# Shaping a minibinder for a ChrR-like cupin protein

The target is a ChrR-like cupin domain-containing protein, possibly just one domain of it. The binding site is an exposed loop and its neighbouring strands, met by an 88-residue minibinder.

Target sequence: MKTEREFFSSSAMPWRAGPQPGTSEKILSRNELDPEILTRLVRWEPGLDTSPSGLIRHEWVEEVYLLEGSLHDLTLDETFSAGHFAARPPSMPHGPYRTSEGCVMLEIRYRP

Starting binder: MLDFSPEELEEFKKKFKEFVKENKISSDFQFDGYDEDPEKAVKSLADYFANSYFNDDPEKVKKYLEKYKDDEYIQELLENALEIIEAQ

Folding the sequences together gives this model.
Amino acid sequence: MKTEREFFSSSAMPWRAGPQPGTSEKILSRNELDPEILTRLVRWEPGLDTSPSGLIRHEWVEEVYLLEGSLHDLTLDETFSAGHFAARPPSMPHGPYRTSEGCVMLEIRYRP
Amino acid sequence: MLDFSPEELEEFKKKFKEFVKENKISSDFQFDGYDEDPEKAVKSLADYFANSYFNDDPEKVKKYLEKYKDDEYIQELLENALEIIEAQ
């Protein structure tokens, strides 16, 4: 149950720290009872590499739209640029990733 | 309060992992670069929690400060988060 909020400017919001060094986020939508269920913009600085994390899984449904820059998937051995989209059901393994120029993504989380 | 000597930083990482597990937080946290500037790293984590977990709500942070009152490492994290919220 994400909180009701009509149109607002995300560009007016400051970037806040992400969970990893070199990542930043703007939380656009929240579930007050479940803080991990959110919609965010996330920015990765040039050179970020998530290989230390290995394959990632989580128990929420995750949808990602790449808005700017590019992202290299180390498992698929393929680079995706702005306009690409991923839909990840719970427990889907994904990543790790690398970005040479940096990227910005819209990330949407919900539970089934 | 803490100087984050190498030993203190390792204890902080241990306590932080326990905190995350106890509260069922599943974000993927990385500690790369913490050894180079531990205070900045803790402040960055504090900013993350202030925003993403606590929604900049000082009352939520105060509840966790009481819950973790005997853990000087988690107190440091939460005090930094509260300071960030109150400075806004």

The binder's second helix and nearby loops lie along the target's Arg16 to Pro21 loop and reach its Glu25 and Arg30. Every structure and effect on binding here is a computer prediction, not a measurement. Each round makes substitutions in the parent sequence, the best binder so far, and only a predicted improvement is carried forward.

## Round 1

In F12L/D32K/N80Y, only the binder's Asp32 starts in steady reach of the target, grazing its Pro21. True or false: predicted binding changes very little?

False; it deteriorates. The new Lys32 hydrogen-bonds to the backbone of target Pro52, so the contacts do not explain the loss. Shrinking Phe12 might disturb the binder's own packing.

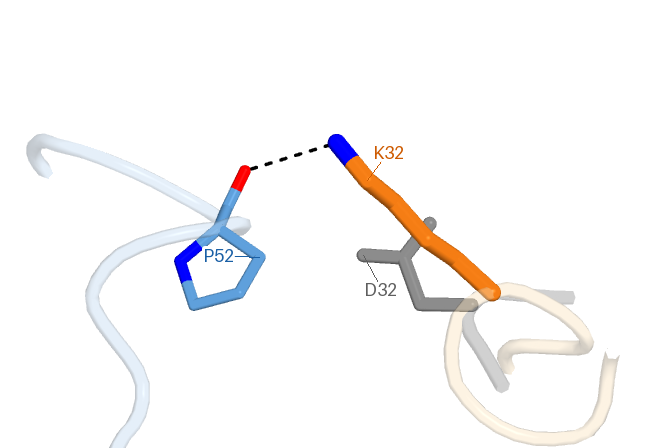
D32K near target Pro52, with the old binder laid onto the new pose (old side chain gray, new one orange, target residues blue). These views use one predicted model apiece and draw its polar contacts as dashes; the discussion ignores those that don't recur across predictions.

## Round 2

Y34Q/N51D/K60M replaces Tyr34, which rests on target Pro21, Asn51, which lies against target Arg16, and the noncontacting Lys60. How would binding shift?

It would likely weaken sharply, with no reliable bound arrangement emerging. Losing an aromatic ring against proline and placing an acid near target Glu25 are both plausible costs.

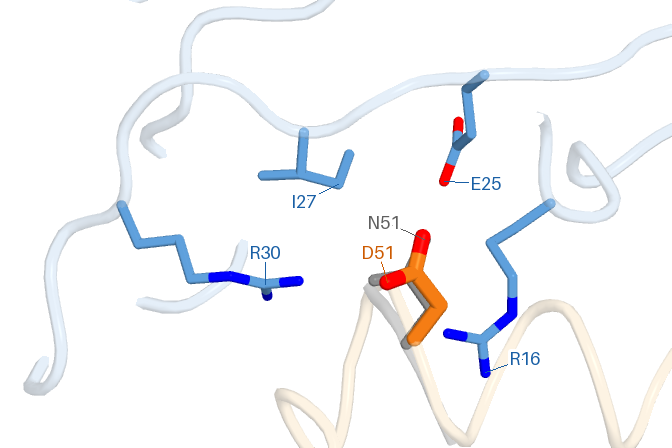
N51D laid onto the earlier design's pose, with target Arg16, Glu25, Ile27 and Arg30.

## Round 3

Of the residues replaced in S27T/E36K/N55Q, only Asn55 reaches the target, brushing its Glu32. Is this change favourable?

Yes, it is predicted to be, and the variant becomes the parent sequence. Gln55 lies against target Arg30 and hydrogen-bonds to the target's Asn31 backbone. Binder Asn51 gains contact with target Ile27, while binder Ser52 loses its backbone bond to Arg30. Glutamine's longer reach may help, though the two noncontacting substitutions could contribute.

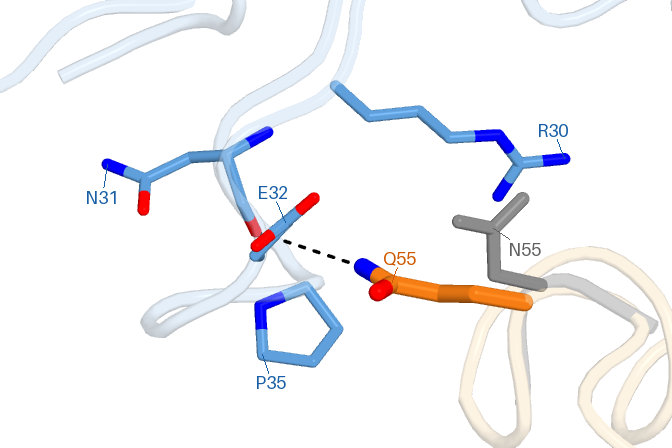
N55Q with target Arg30, Asn31, Glu32 and Pro35.

## Round 4

D28E/S52R/Y53I replaces Asp28, against target Pro19; Ser52, skimming target Glu25, Ile27, Arg30 and Pro35; and Tyr53, against target Pro35. True or false: modelled binding hardly moves?

False; it improves, giving a new parent sequence. Glu28 forms a salt bridge with target Arg109. Arg52 forms one with target Glu25 and lies along the target's Ile27 and Leu38. These pairings probably outweigh Arg52's closeness to the target's positive Arg40 and Arg109, Ile53's fainter touch on Pro35, and binder Tyr48's lost contacts with target Ala17 and Glu25.

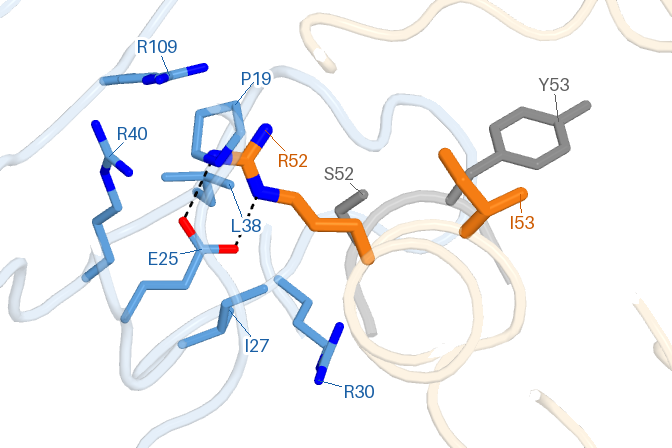
S52R/Y53I with target Pro19, Glu25, Ile27, Arg30, Leu38, Arg40 and Arg109.

## Round 5

D32A/E72P/N80Y alters Asp32, at the fringe of target Pro21, and two noncontacting residues in the binder's fourth helix. What would happen to binding?

It would probably not shift, so the parent sequence stays. Ala32 still grazes Pro21. Tyr80 appears tolerated here, hinting that Leu12 or Lys32 lay behind round 1's loss.

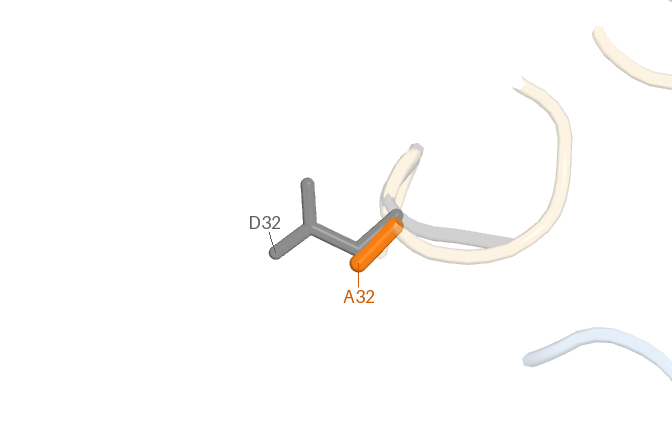
D32A, with no target residue close enough to draw.

## Round 6

Next comes N51W/I53F/D56Y. Binder Asn51 touches target Arg16 and Ile27 and hydrogen-bonds to target Arg30, Ile53 skims target Pro35, and Asp56 pairs with Arg16. Could you say whether this helps?

No, it is predicted to be strongly unfavourable, and the model cannot place the binder with confidence. Tryptophan may crowd a snug polar site, while tyrosine cannot supply aspartate's charge.

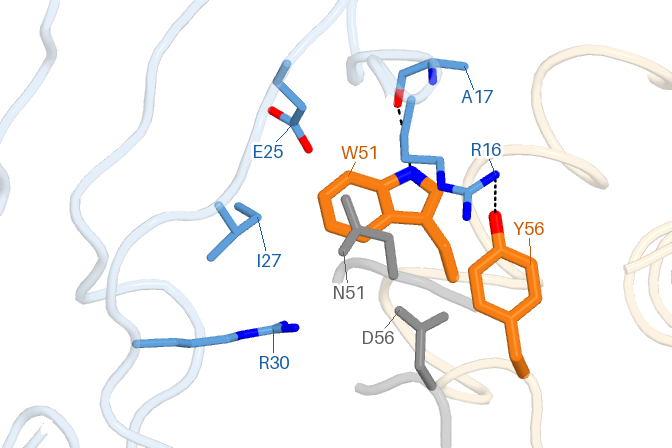
N51W/D56Y with target Arg16, Ala17, Glu25, Ile27 and Arg30.

## Round 7

In S44A/F54L/I84Y, Ser44 brushes target Ala17, Ile84 brushes target Arg16, and Phe54 has no steady partner. True or false: predicted binding changes very little?

True, and nothing is carried forward. Ala44 and Tyr84 keep the same light contacts. Binder Gln55 and Gln88 settle against target Glu32 and Arg16 respectively, while binder Asn51 leaves target Ile27. These peripheral positions seem permissive.

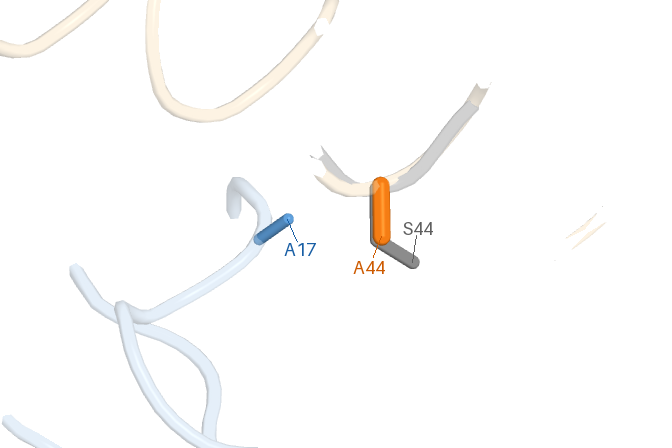
S44A with target Ala17.

## Round 8

E28K/Q30H/Q88Y replaces Glu28, paired with target Arg109; Gln30, against target Gln20 and backbone-bonded to target Pro19; and Gln88, hydrogen-bonded to target Arg16. How would binding respond?

It would likely weaken. His30 preserves the old contacts and Tyr88 rests on target Pro14 and Arg16, but Lys28 only grazes Pro19. Binder Ser26 also loses its hydrogen bond to target Glu36. Reversing the charge facing Arg109 is a likely cost.

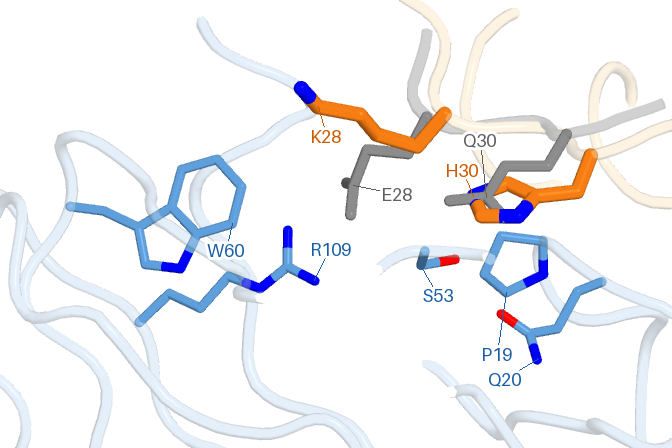
E28K/Q30H with target Pro19, Gln20, Ser53, Trp60 and Arg109.

## Round 9

A50R/N51G/R52G changes Ala50, just touching target Arg16, along with Asn51 and Arg52, the partners of target Arg30 and Glu25. Is the change favourable?

No, it is predicted to be very unfavourable, leaving no dependable model of the complex. Glycines remove those side chains and may loosen the helix, while Arg50 could repel Arg16.

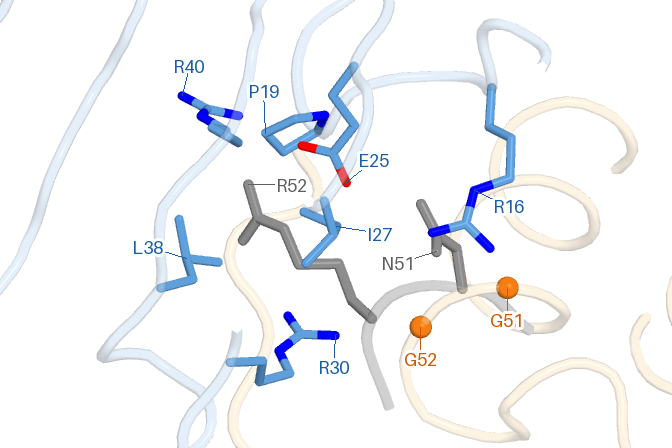
N51G/R52G with target Arg16, Pro19, Glu25, Ile27, Arg30, Leu38 and Arg40.

## Round 10

E28M/N51D/I53V alters the binder's contacts with target Arg109, Arg30 and Pro35, respectively. True or false: computed binding stays about level?

False; it deteriorates. Met28 trades its salt bridge for contact with target Trp60, Val53 loses touch, and binder Arg52 leaves target Leu38. Asp51 gains a salt bridge with Arg30 but sits near the target's negative Glu25. With both charges close by, neutral asparagine may fit better.

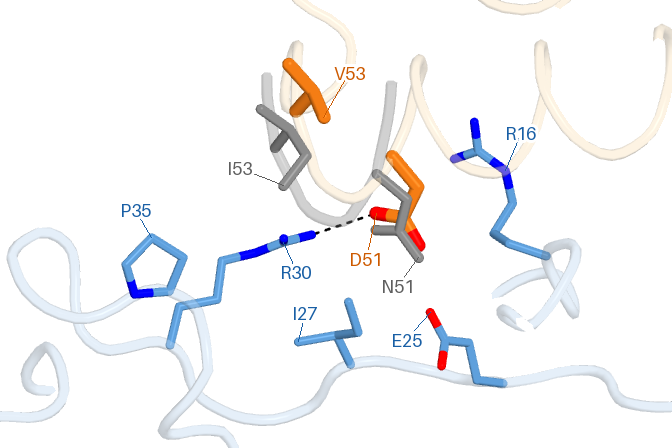
N51D/I53V with target Arg16, Glu25, Ile27, Arg30 and Pro35.

## Round 11

Y34F/D47A/N51S replaces Tyr34, on target Pro21; Asp47, which pairs with target Arg16 and hydrogen-bonds to the target's Ala17 backbone; and Asn51, bonded to target Arg30. Which way would binding go?

It would probably weaken greatly. Phe34 still meets Pro21, but Ala47 loses its contacts and Ser51 keeps only a backbone bond to Arg30. Binder Tyr48 also leaves target Gly18. The lost polar side chains at 47 and 51 are the likeliest cause.

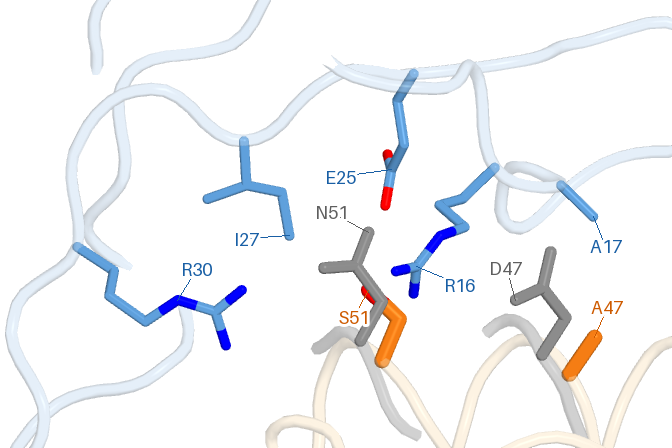
D47A/N51S with target Arg16, Ala17, Glu25, Ile27 and Arg30.

## Round 12

E28A/D47L/D56P replaces Glu28, paired with target Arg109, and Asp47 and Asp56, both paired with target Arg16. Would you call that favourable?

No, the prediction is far worse, and the binder's placement becomes uncertain. None of these nonpolar replacements can balance an arginine's charge, which probably explains the loss.

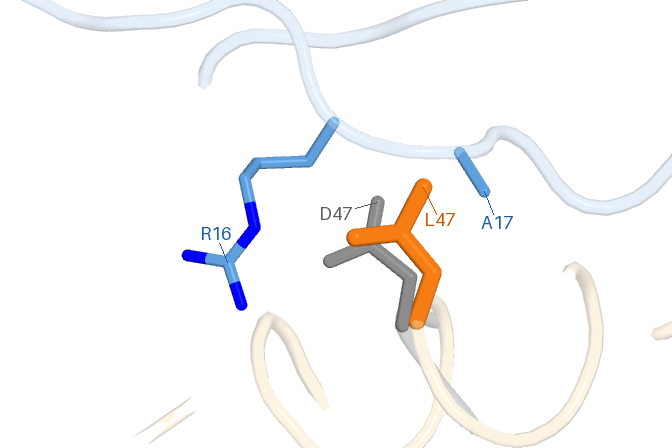
D47L laid onto the earlier design's pose, with target Arg16 and Ala17.

## Round 13

In F29Y/G33R/D47Y, Phe29 starts against target Pro19, Gly33 skims target Pro21, and Asp47 holds target Arg16. True or false: predicted binding is much the same?

False; it deteriorates badly, with no convincing bound arrangement. Position 47 again loses its acid, and arginine may not fit where the binder's loop had glycine.

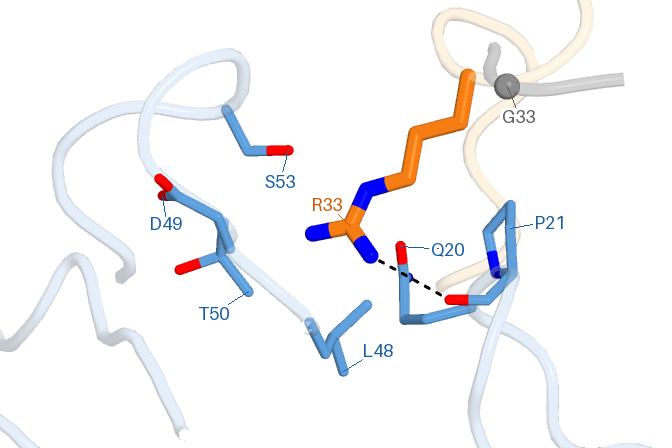
G33R with target Gln20, Pro21, Leu48, Asp49, Thr50 and Ser53.

## Round 14

E28D/F29I/A50I changes the residues meeting target Arg109, Pro19 and, lightly, Arg16. How would binding shift?

It would likely weaken a great deal. Yet Asp28 keeps the salt bridge and Ile29 still meets Pro19, while Ile50 loses only a faint contact. The contacts explain little, though branched isoleucine may fit poorly at either position.

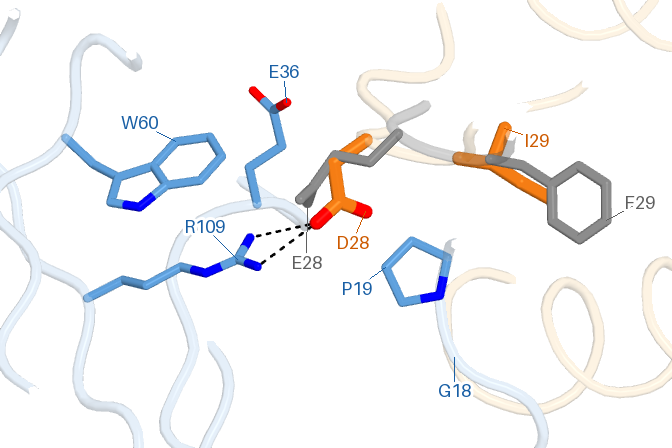
E28D/F29I with target Gly18, Pro19, Glu36, Trp60 and Arg109.

## Round 15

E28D/R52S/Q55N restores the starting residues at positions now engaging target Arg109, Glu25 and Arg30, respectively. Is that a favourable move?

No, it is predicted to be unfavourable. Asp28 and Ser52 make no salt bridges, although Asn55 hydrogen-bonds to target Glu32 and binder Tyr48 regains target Ala17 and Glu25. The longer side chains appear to serve better as a group.

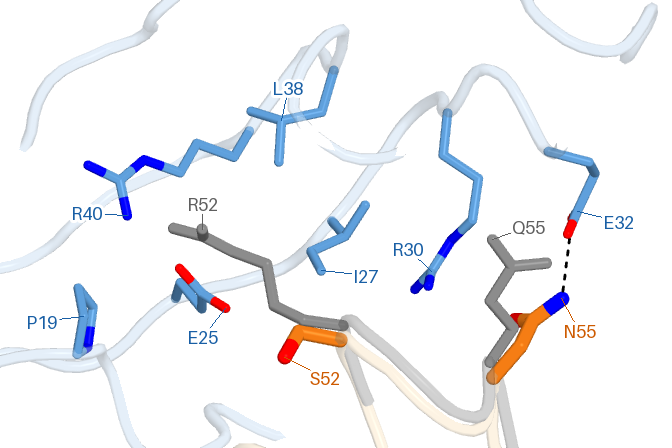
R52S/Q55N with target Pro19, Glu25, Ile27, Arg30, Glu32, Leu38 and Arg40.

## Round 16

Q30R/Y34S/D56Y replaces the binder's partners for target Gln20, Pro21 and Arg16. True or false: modelled binding barely changes?

False; it drops steeply. Arg30 of the binder keeps its backbone bond to target Pro19 but leaves Gln20, Ser34 loses Pro21, and Tyr56 offers Arg16 a hydrogen bond in place of a salt bridge. Together these probably loosen the hold along the target's loop.

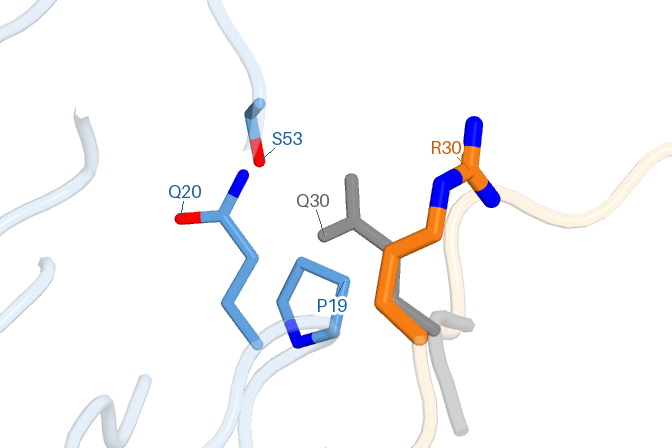
Q30R with target Pro19, Gln20 and Ser53.

## Round 17

E28A/F29I/R52F replaces Glu28 and Arg52, paired with target Arg109 and Glu25, and Phe29, resting on target Pro19. What would binding do?

It would probably weaken severely, and no trustworthy complex emerges. Phenylalanine might suit target Ile27 and Leu38, but it cannot pair with Glu25, and alanine cannot pair with Arg109.

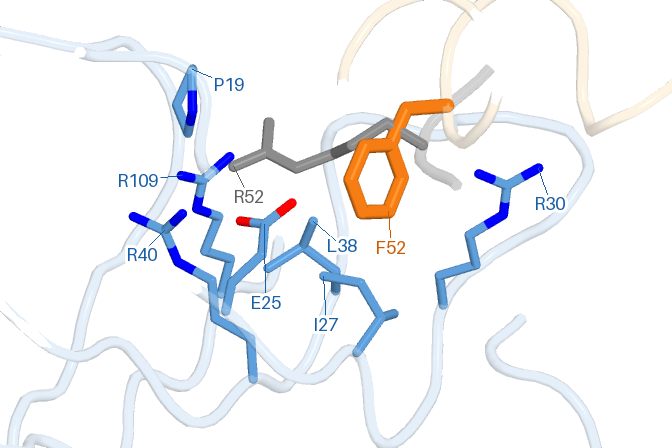
R52F with target Pro19, Glu25, Ile27, Arg30, Leu38, Arg40 and Arg109.

## Round 18

E28P/Y34W/Q88I changes the binder's salt bridge to target Arg109, its ring against target Pro21 and its hydrogen bond to target Arg16. Does this favour binding?

No, it is predicted to be unfavourable. Pro28 rests on target Pro19, Trp34 finds no steady contact, and Ile88 merely brushes Arg16. Added nonpolar character apparently cannot make up for the lost interactions.

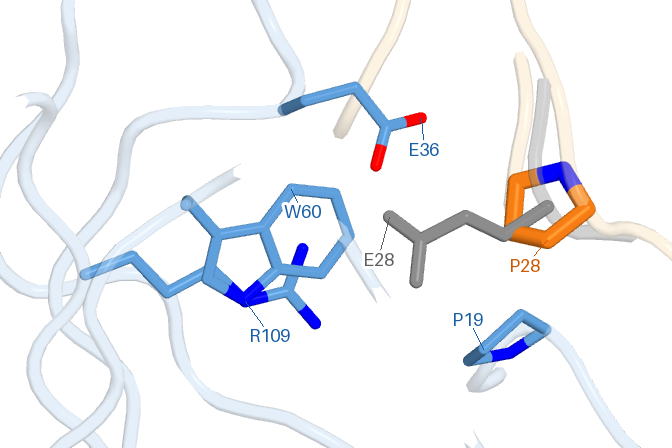
E28P with target Pro19, Glu36, Trp60 and Arg109.

## What this target wants

The best design is the parent sequence from round 4, carrying S27T/D28E/E36K/S52R/Y53I/N55Q. Its interface is modelled with confidence, and it is predicted to bind better than the start.

Final binder: MLDFSPEELEEFKKKFKEFVKENKISTEFQFDGYDKDPEKAVKSLADYFANRIFQDDPEKVKKYLEKYKDDEYIQELLENALEIIEAQ

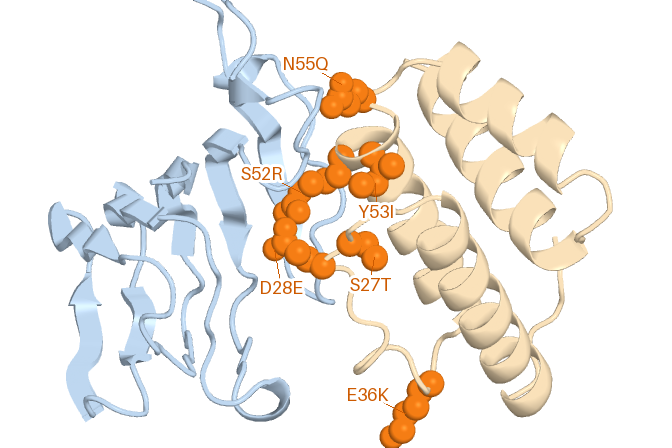
The final complex, with the target pale blue, the binder pale orange and side chains that differ from the start as orange spheres.

Because substitutions came in groups, individual preferences remain inferences. The predictions favor acids facing the target's arginines: binder Asp47 and Asp56 at Arg16, and binder Glu28 at Arg109. They favor a long positive side chain at binder position 52, reaching target Glu25 alongside Ile27 and Leu38, and neutral amides at 51 and 55 beside target Arg30.

Along the target's loop, they favor the binder's aromatic Phe29 and Tyr48 against Pro19 and its Tyr34 against Pro21, with binder Gln30 bonding backbone to backbone. Peripheral binder positions such as 44, 72 and 84 appear tolerant. The predictions argue against trading charged pairs for hydrophobic contact, shrinking, enlarging or charging binder Asn51, and stripping the rings from the target's prolines.